# Side-chain substitutions in a minibinder against a DUF1579 protein

The binder covers a patch of strands and loops on a DUF1579 domain-containing protein from the Bacteroidota/Chlorobiota group. This surface combines exposed tyrosines, a proline-containing loop flanked by basic residues, and accessible backbone groups. All structures and binding effects described here are predicted by computation, and none has been measured.

Target sequence: MKLTYSVLFILGLSFQVSLAQPANITSLEFKLGKWKWQTKGLLRPGDPKMYVGEGESNVFYINDSSAILDDHHILWEDGTDYKAITYRTFDQSNNKFMVVWAQANSNQTTKISGEWKNDQFVETENGKDNYGNWTNVLRIYDITDDSHKAQLIRTYASGYQLTLLEYEATRTND

Starting binder, 72 residues: SSEDDEKLFAAMREAGFSEEDAESFLSEAAKAKSNSELSELFKKAEENYKDMSSDDGDKLFDAFMKLLLSRQ

In silico complex, binder last:
Amino acid sequence: MKLTYSVLFILGLSFQVSLAQPANITSLEFKLGKWKWQTKGLLRPGDPKMYVGEGESNVFYINDSSAILDDHHILWEDGTDYKAITYRTFDQSNNKFMVVWAQANSNQTTKISGEWKNDQFVETENGKDNYGNWTNVLRIYDITDDSHKAQLIRTYASGYQLTLLEYEATRTND
Amino acid sequence: SSEDDEKLFAAMREAGFSEEDAESFLSEAAKAKSNSELSELFKKAEENYKDMSSDDGDKLFDAFMKLLLSRQ
């Protein structure tokens, strides 16, 4: 058995270079594409009922496939037109996803931390309003190639919990 | 405090709660031993009044959250 080390070294190096892409951002490839959302949500924390809405989302790679951008909107049954973007990238130093959400025509932006917990993608944000400090947790779950579900729960430091948003996403493009 | 209770009672009445339902809620709330229990009582009390206006909902939620904060 006579193998030339230069051939094996060259092939080994080539395979290692070809396989050295950031795997963790590729774990979000399920979100890529165009989506229709069926939504339920609160428009204000004190709303006595959830509103029904319909949304659209377009998710694509940016920055040389180092991040994804989710461009989405929801039209609520009361006529409220909500538009926002969500930027997602992987932070290697913390081994977590860094998530930035920004609402259109608003100064509202937020920085969010994301991670996989089993088969769910979980995004966590801390904030404060007139009712105190709160934690928002978005779970993206029941993920398939053509569908996923999400639930956003806010928990106040007082212990009070709100379900702010639920949606079911169905892929609209092949 | 009795002031927070009176404000909550008034907000419940304005939102359409009967006097009986509003009094019953405050009676049960006084027995609650945790904010988790109080929060579940409030959610249950609202189940039959979900057709209130958004303005009434906001005032009611404000009054209830102030009660919760006063008990921390």
């Amino acid at each position: 058995m006579k193998l030339t080390y230069s051939v094996l070294f060259i092939l080994g190096l080539s395979f290692q270079v070809s396989l050295a892409q950031p795997a963790n951002i590729t774990s979000l490839e399920f979100k890529l594409g165009k989506w229709k959302w069926q939504t339920k949500g609160l428009l204000r924390p004190g709303d006595p009922k959830m509103y029904v809405g319909e949304g659209e989302s377009n998710v694509f790679y940016i920055n040389d496939s180092s991040a994804i951008l989710d461009d989405h909107h929801i039209l609520w049954e009361d006529g409220t037109d909500y538009k926002a973007i969500t930027y997602r990238t992987f932070d290697q130093s913390n081994n977590k996803f860094m998530v930035v959400w920004a609402q259109a025509n608003s100064n509202q932006t937020t920085k969010i931390s994301g991670e996989w917990k089993n088969d769910q993608f979980v995004e966590t944000e801390n904030g404060k309003d007139n009712y105190g400090n709160w934690t928002n947790v978005l779970r993206i779950y029941d993920i398939t190639d053509d569908s996923h579900k999400a639930q956003l729960i806010r928990t106040y430091a007082s212990g009070y919990q709100l379900t702010l948003l639920e949606y079911e996403a169905t892929r609209t493009n092949d | 405090s009795s002031e927070d209770d009176e404000k909550l009672f008034a907000a419940m009445r304005e939102a359409g709660f009967s006097e009986e339902d509003a009094e019953s809620f405050l009676s049960e709330a006084a027995k609650a031993k945790s904010n988790s229990e109080l929060s579940e009582l409030f959610k249950k009390a609202e189940e039959n009044y979900k057709d209130m206006s958004s303005d009434d909902g906001d005032k009611l939620f404000d009054a209830f959250m102030k009660l919760l904060l006063s008990r921390q």

The binder approaches mainly through helices 3 and 4. They meet target Tyr160 and Gln161 in a strand, and target Arg44, Pro45, Gly46, Pro48, Tyr131 and Ser158 in loops. Every substitution is in the binder, and each mutant is made from and compared with the working design, the best one so far.

## 1. Ser39→Ala and Leu68→Tyr

Ser39 in helix 3 rests against target Tyr160, while Leu68 in helix 4 lies on target Ser158 and Tyr160. The mutant is predicted to bind more tightly and becomes the working design.

Ala39 stays against Tyr160. Tyr68 retains the leucine's packing and adds hydrogen bonds to the backbone of Ser158 and Tyr160. Elsewhere, binder Asp55 gains a salt bridge to target Arg44, while binder Asn35 loses its hydrogen bond to Ser158 and binder Met65 leaves target Tyr156. Tyrosine's combination of a broad ring and a polar group may explain the gain, although helix-favoring alanine could also contribute.

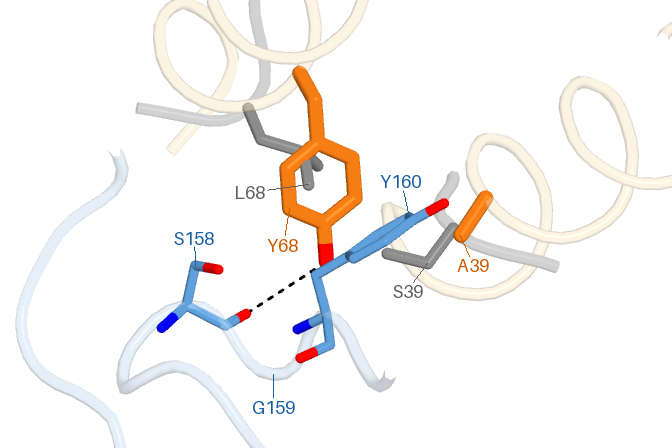
Leu68→Tyr and Ser39→Ala beside target Ser158, Gly159 and Tyr160, with old side chains in gray, new ones in orange and target residues in blue. Throughout, dashed lines are the polar contacts of just the one model drawn; the discussion ignores those that don't recur across predictions.

## 2. Glu46→Leu, Gly57→Ala and Leu69→Ile

Glu46 in helix 3 only grazes target Pro48. In helix 4, Gly57 grazes target Gly46 and Leu69 packs against target Tyr131. Predicted affinity rises, and all three substitutions pass into the working design.

Leu46 now packs against Pro48, whereas Ala57 and Ile69 make only light contact with the target. The Asp55 salt bridge disappears, as do binder Phe61's contact with target Leu162 and Tyr68's hydrogen bond to Ser158. A nonpolar partner for the proline ring, and a helix stiffened by replacing glycine, may outweigh these losses, but their contributions cannot be separated.

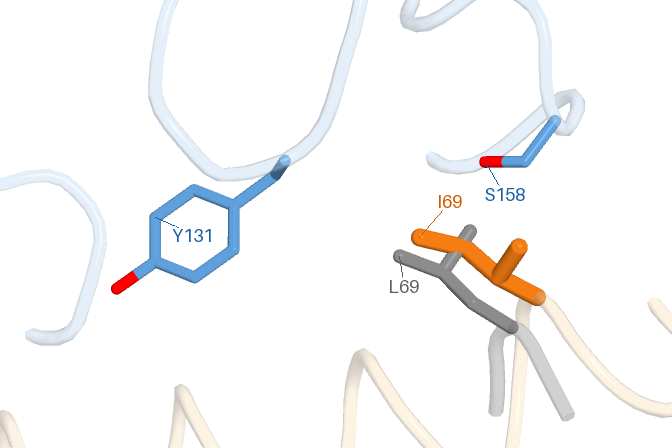
Leu69→Ile near target Tyr131 and Ser158.

## 3. Arg13→Val, Ser54→Pro and Lys66→Asn

Arg13 in helix 1 and Lys66 in helix 4 have no persistent target contact. Ser54, early in helix 4, sits against target Arg44. Predicted affinity is essentially unchanged, so the working design is retained.

Pro54 still meets Arg44, and Val13 and Asn66 remain off the interface. Proline is often tolerated in the first turn of a helix, which may be why it fits here.

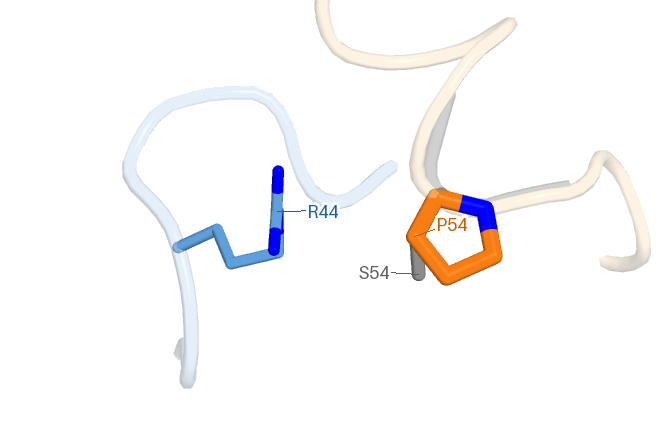
Ser54→Pro next to target Arg44.

## 4. Lys50→Arg and Asp58→Val

Lys50, in the loop between helices 3 and 4, lies against target Lys49. Asp58 in helix 4 forms a salt bridge with target Arg44. The modelled interaction gets much weaker, and the mutant is discarded.

Arg50 preserves the contact with Lys49, but Val58 only brushes Arg44 and target Tyr131. Loss of the charge pair is the likeliest cause, though Arg50 may share the cost.

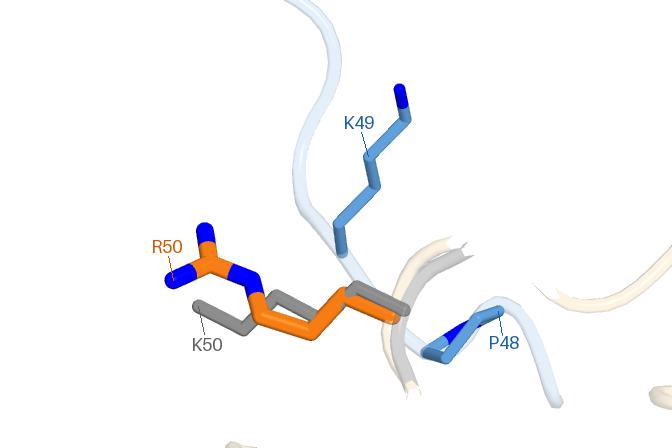
Lys50→Arg beside target Pro48 and Lys49.

## 5. Lys43→Asn, Asp58→Asn and Met65→Gln

Lys43 in helix 3 lies along target Tyr160 and hydrogen-bonds to the backbone of target Gln161. Asp58 pairs with target Arg44, and Met65 in helix 4 contacts target Tyr131 and Tyr160. Predicted affinity falls sharply, and none of the substitutions is kept.

The mutant cannot be placed reliably on the target, so its contacts are unknown. Shortening residue 43, neutralizing residue 58 and putting a polar amide beside the tyrosines could each be harmful.

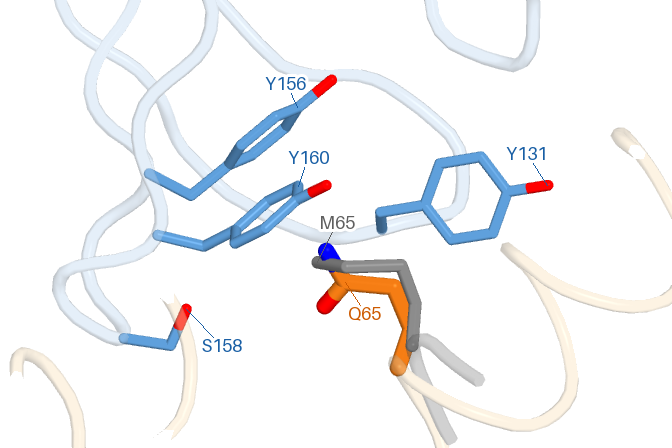
Met65→Gln among target Tyr131, Tyr156, Ser158 and Tyr160.

## 6. Lys50→Tyr and Tyr68→Phe

Loop residue Lys50 touches target Lys49. Tyr68 covers target Ser158, Gly159 and Tyr160 and hydrogen-bonds to the Tyr160 backbone. This mutant is predicted to bind far more weakly and is set aside.

No dependable bound arrangement emerges. Phenylalanine lacks the tyrosine hydroxyl, and the loop acquires a bulky ring, but this mutant alone cannot show which change matters.

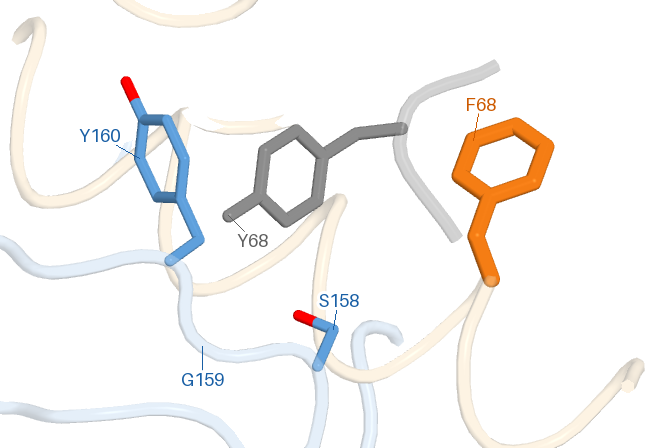
Tyr68→Phe near target Ser158, Gly159 and Tyr160, with the mutant overlaid on the working design's pose.

## 7. Ser24→Asp and Lys50→Leu

Ser24 in helix 2 makes no lasting target contact, while Lys50 borders target Lys49. Predicted affinity is much lower, and the working design stands.

The binder's placement becomes uncertain, and the contacts offer no clear explanation. Leu50 is the nearer suspect, but Asp24 could act through the binder's fold or charge.

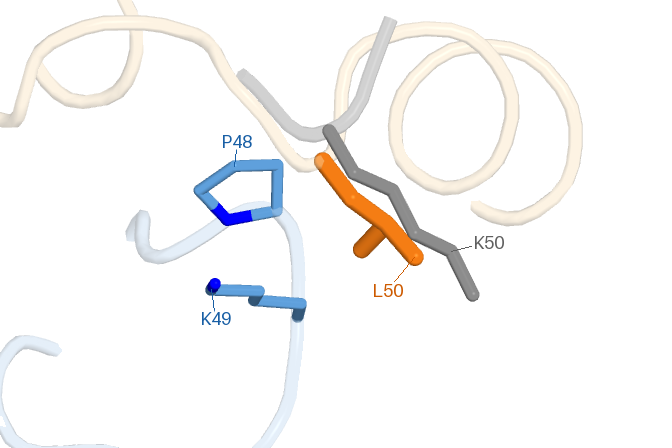
Lys50→Leu near target Pro48 and Lys49, with the mutant superimposed on the working design's pose.

## 8. Lys50→Val and Tyr68→Phe

Lys50 again starts against target Lys49, and Tyr68 against target Ser158 through Tyr160, with its backbone hydrogen bond. The modelled interaction stays about as strong, and the substitutions are not adopted.

Val50 keeps the Lys49 contact. Phe68 covers the same residues as tyrosine without the hydrogen bond, suggesting that the ring matters more than the hydroxyl. Mutant 6 differs only at position 50, which implicates Tyr50 in that loss. The contacts do not explain why valine is tolerated there.

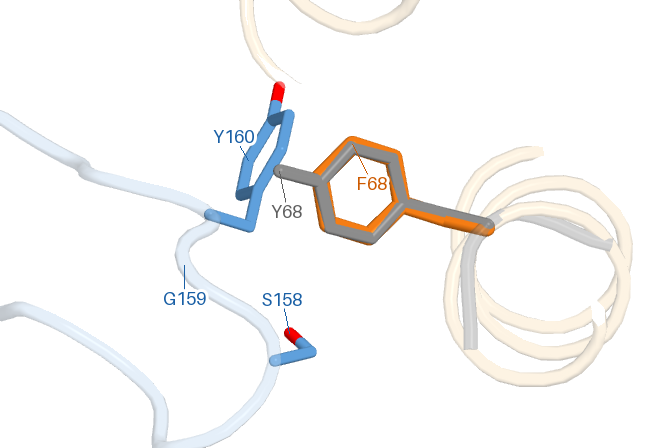
Tyr68→Phe against target Ser158, Gly159 and Tyr160.

## 9. Lys43→Met and Gln72→Phe

Lys43 engages target Tyr160 and the Gln161 backbone, while the C-terminal Gln72 skims target Ser158. Predicted affinity decreases greatly, so neither substitution is carried forward.

Neither Met43 nor Phe72 holds a stable target contact. Methionine approaches lysine in length but has no amino group to donate a hydrogen bond, which probably matters more than the loss of a marginal terminal contact.

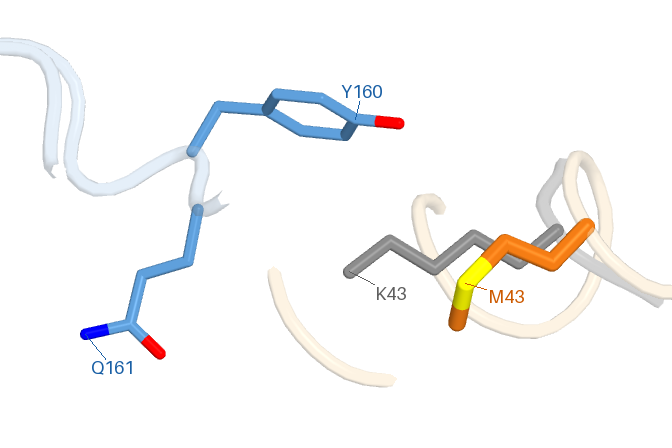
Lys43→Met near target Tyr160 and Gln161.

## 10. Asp58→Asn and Phe61→Met

Asp58 supplies the salt bridge to target Arg44. One helical turn away, Phe61 nestles among target Pro45, Gly46, Tyr131 and Tyr160. The mutant is predicted to bind much more weakly and is dropped.

Its position on the target is unresolved. Asparagine preserves shape without charge, and methionine preserves hydrophobicity without a flat ring. Either missing property could be responsible.

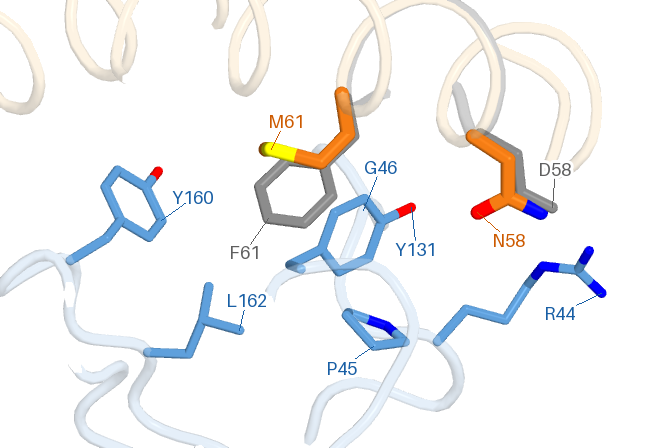
Phe61→Met and Asp58→Asn near target Arg44, Pro45, Gly46, Tyr131, Tyr160 and Leu162, with the mutant placed on the working design's pose.

## 11. Ala39→Tyr, Lys50→Gln and Asp62→Met

Ala39 sits against target Tyr160 and Lys50 against target Lys49. Asp62 in helix 4 both packs against and hydrogen-bonds to target Tyr131. Predicted affinity falls steeply, leaving the working design in place.

No trustworthy complex is obtained. Tyr39 may crowd a space that accommodates serine or alanine, and Met62 gives up the carboxylate suited to accepting a hydrogen bond from tyrosine. The part played by Gln50 is unknown.

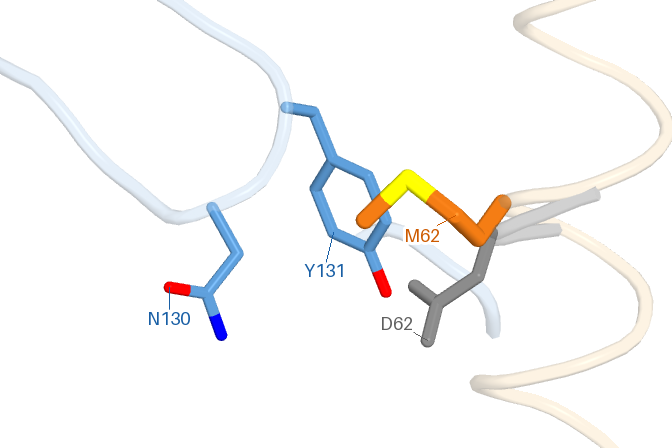
Asp62→Met beside target Asn130 and Tyr131.

## 12. Lys43→Gln and Tyr49→Phe

Lys43 reaches across target Tyr160 to the Gln161 backbone, and binder Tyr49, in the loop, lightly touches target Pro48. Predicted affinity is lower, and the mutant is not retained.

Gln43 hydrogen-bonds to Tyr160 but loses the lysine's packing and its link to Gln161. Phe49 remains marginal. Binder Ser54 gains a hydrogen bond to target Arg44, while binder Met52 leaves Pro48. The shorter, neutral glutamine appears to be an incomplete replacement for lysine, although Phe49 may also unsettle the loop.

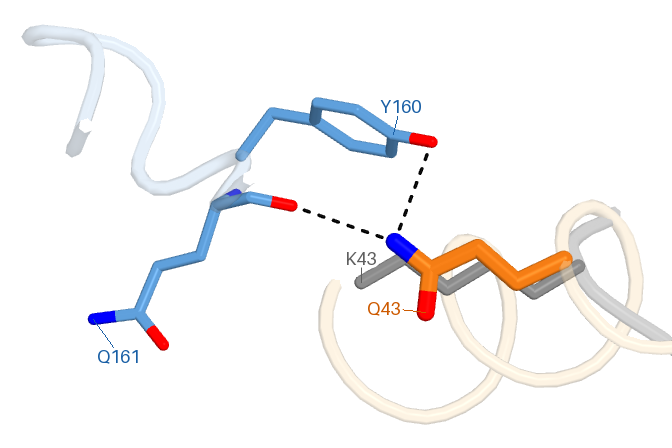
Lys43→Gln next to target Tyr160 and Gln161.

## 13. Tyr49→Arg, Met52→Glu and Tyr68→Ala

In the binder's loop, Tyr49 grazes target Pro48 and Met52 packs against it. Tyr68 spans target Ser158 through Tyr160. The modelled interaction gets far weaker, and the working design is unchanged.

The prediction settles on no reliable placement. Charged residues probably suit the nonpolar proline poorly, and alanine is too small to cover the surface beneath Tyr68.

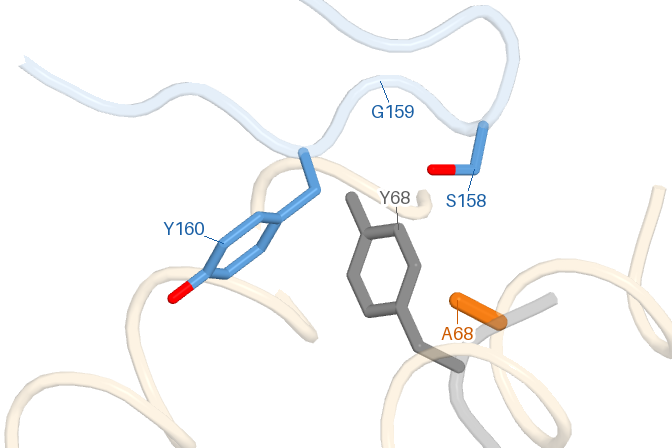
Tyr68→Ala near target Ser158, Gly159 and Tyr160.

## 14. Lys43→Glu, Phe61→Ser and Tyr68→Trp

All three original residues contact target Tyr160. Lys43 also bonds to the target's Gln161 backbone, Phe61 reaches its Pro45, Gly46 and Tyr131, and Tyr68 covers its Ser158 and Gly159. Predicted affinity decreases sharply, and the mutant is rejected.

The bound geometry is uncertain. Charge reversal at 43 or removal of the ring at 61 could account for the loss, so little can be inferred about Trp68.

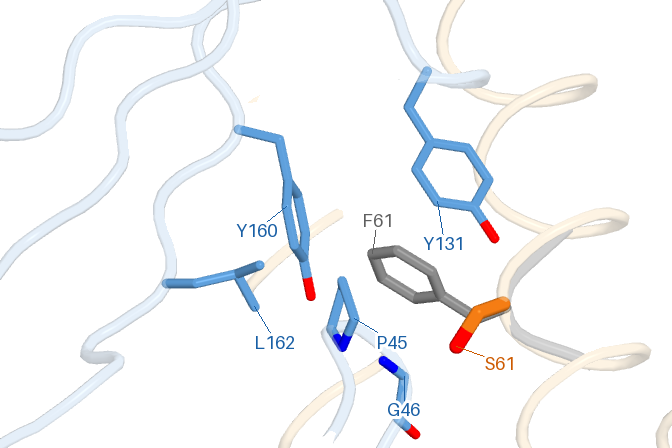
Phe61→Ser among target Pro45, Gly46, Tyr131, Tyr160 and Leu162, with the mutant overlaid on the working design's pose.

## 15. Met52→Phe, Phe61→Leu and Tyr68→Arg

Met52 rests on target Pro48, Phe61 bridges the target's Pro45 loop and its two interface tyrosines, and Tyr68 lies over target Ser158 through Tyr160. Predicted affinity is far lower, and no substitution is kept.

No well-defined complex results. Leucine may fill the site at 61 less completely, while Arg68 replaces a rigid ring with a flexible, charged chain. Phe52 cannot be judged separately.

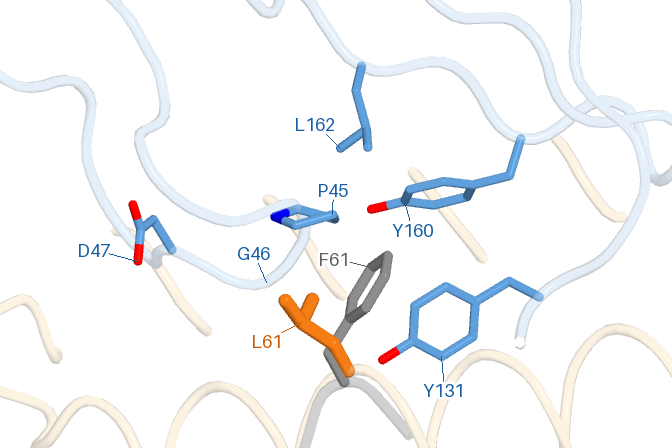
Phe61→Leu near target Pro45, Gly46, Asp47, Tyr131, Tyr160 and Leu162, with the mutant set on the working design's pose.

## 16. Tyr49→Met, Ala57→Lys and Tyr68→His

Tyr49 and Ala57 lightly touch target Pro48, and Ala57 also skims target Gly46. Tyr68 packs over target Ser158 through Tyr160 and bonds to the Tyr160 backbone. The mutant is predicted to bind much more weakly and is not carried forward.

The binder shifts on the target. Met49 has no stable contact, Lys57 meets target Arg44, and His68 retains only packing against Tyr160. Binder Ala39 and Lys43 leave Tyr160, and Lys43 loses its Gln161 bond and moves to Pro48. Binder Asn35 now meets Tyr160, and Phe61 meets Arg44. A long, positive side chain near Arg44 may displace the helix, and the smaller ring at 68 may anchor it less well.

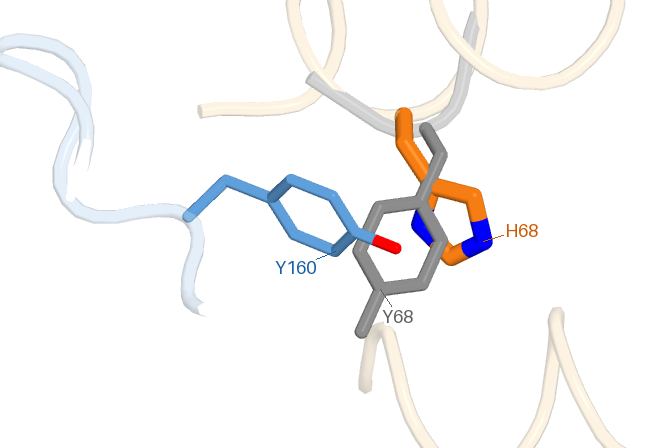
Tyr68→His beside target Tyr160, with the previous binder superimposed on the new pose.

## The final design and the target's preferences

The best design is mutant 2, carrying Ser39→Ala, Glu46→Leu, Gly57→Ala, Leu68→Tyr and Leu69→Ile. It is predicted to bind far more tightly than the starting binder, and its interface is modelled with confidence.

Final sequence: SSEDDEKLFAAMREAGFSEEDAESFLSEAAKAKSNSELAELFKKALENYKDMSSDDADKLFDAFMKLYISRQ

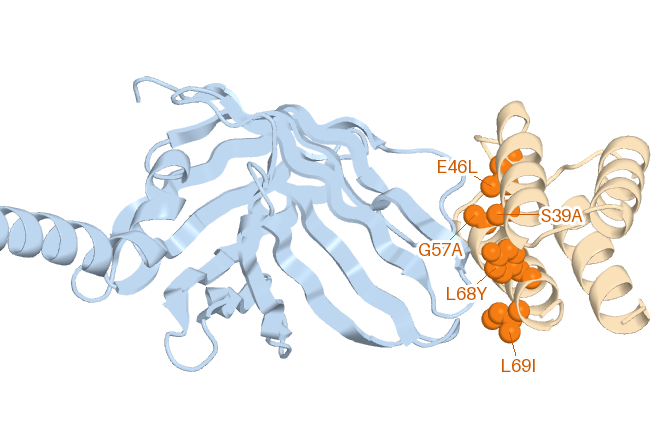
The final complex, with the target in pale blue, the binder in pale orange and side chains that differ from the start as orange spheres.

The predictions favor a binder that surrounds target Tyr160, here with Ala39, Lys43, Phe61, Phe64, Met65 and Tyr68. Position 39 appears suited to a small side chain, 61 to an aromatic ring that also reaches target Pro45, Gly46 and Tyr131, and 65 to a nonpolar chain. Position 68 accommodates tyrosine or, alongside Val50, phenylalanine. Nonpolar Leu46 and Met52 cover target Pro48.

Around this core, the predictions favor lysine at 43 for the target's Gln161 backbone, aspartate at 58 for its Arg44, and a hydrogen-bond acceptor such as Asp62 for its Tyr131. Every mutant that replaces Lys43, Asp58 or Phe61 has lower predicted affinity, so these are best preserved. The predictions also argue against tyrosine at 50 and, less directly, against bulk at 39, a long positive chain at 57, and small or charged residues at 68. Because substitutions always come in combination, most of these single-position preferences remain inferences.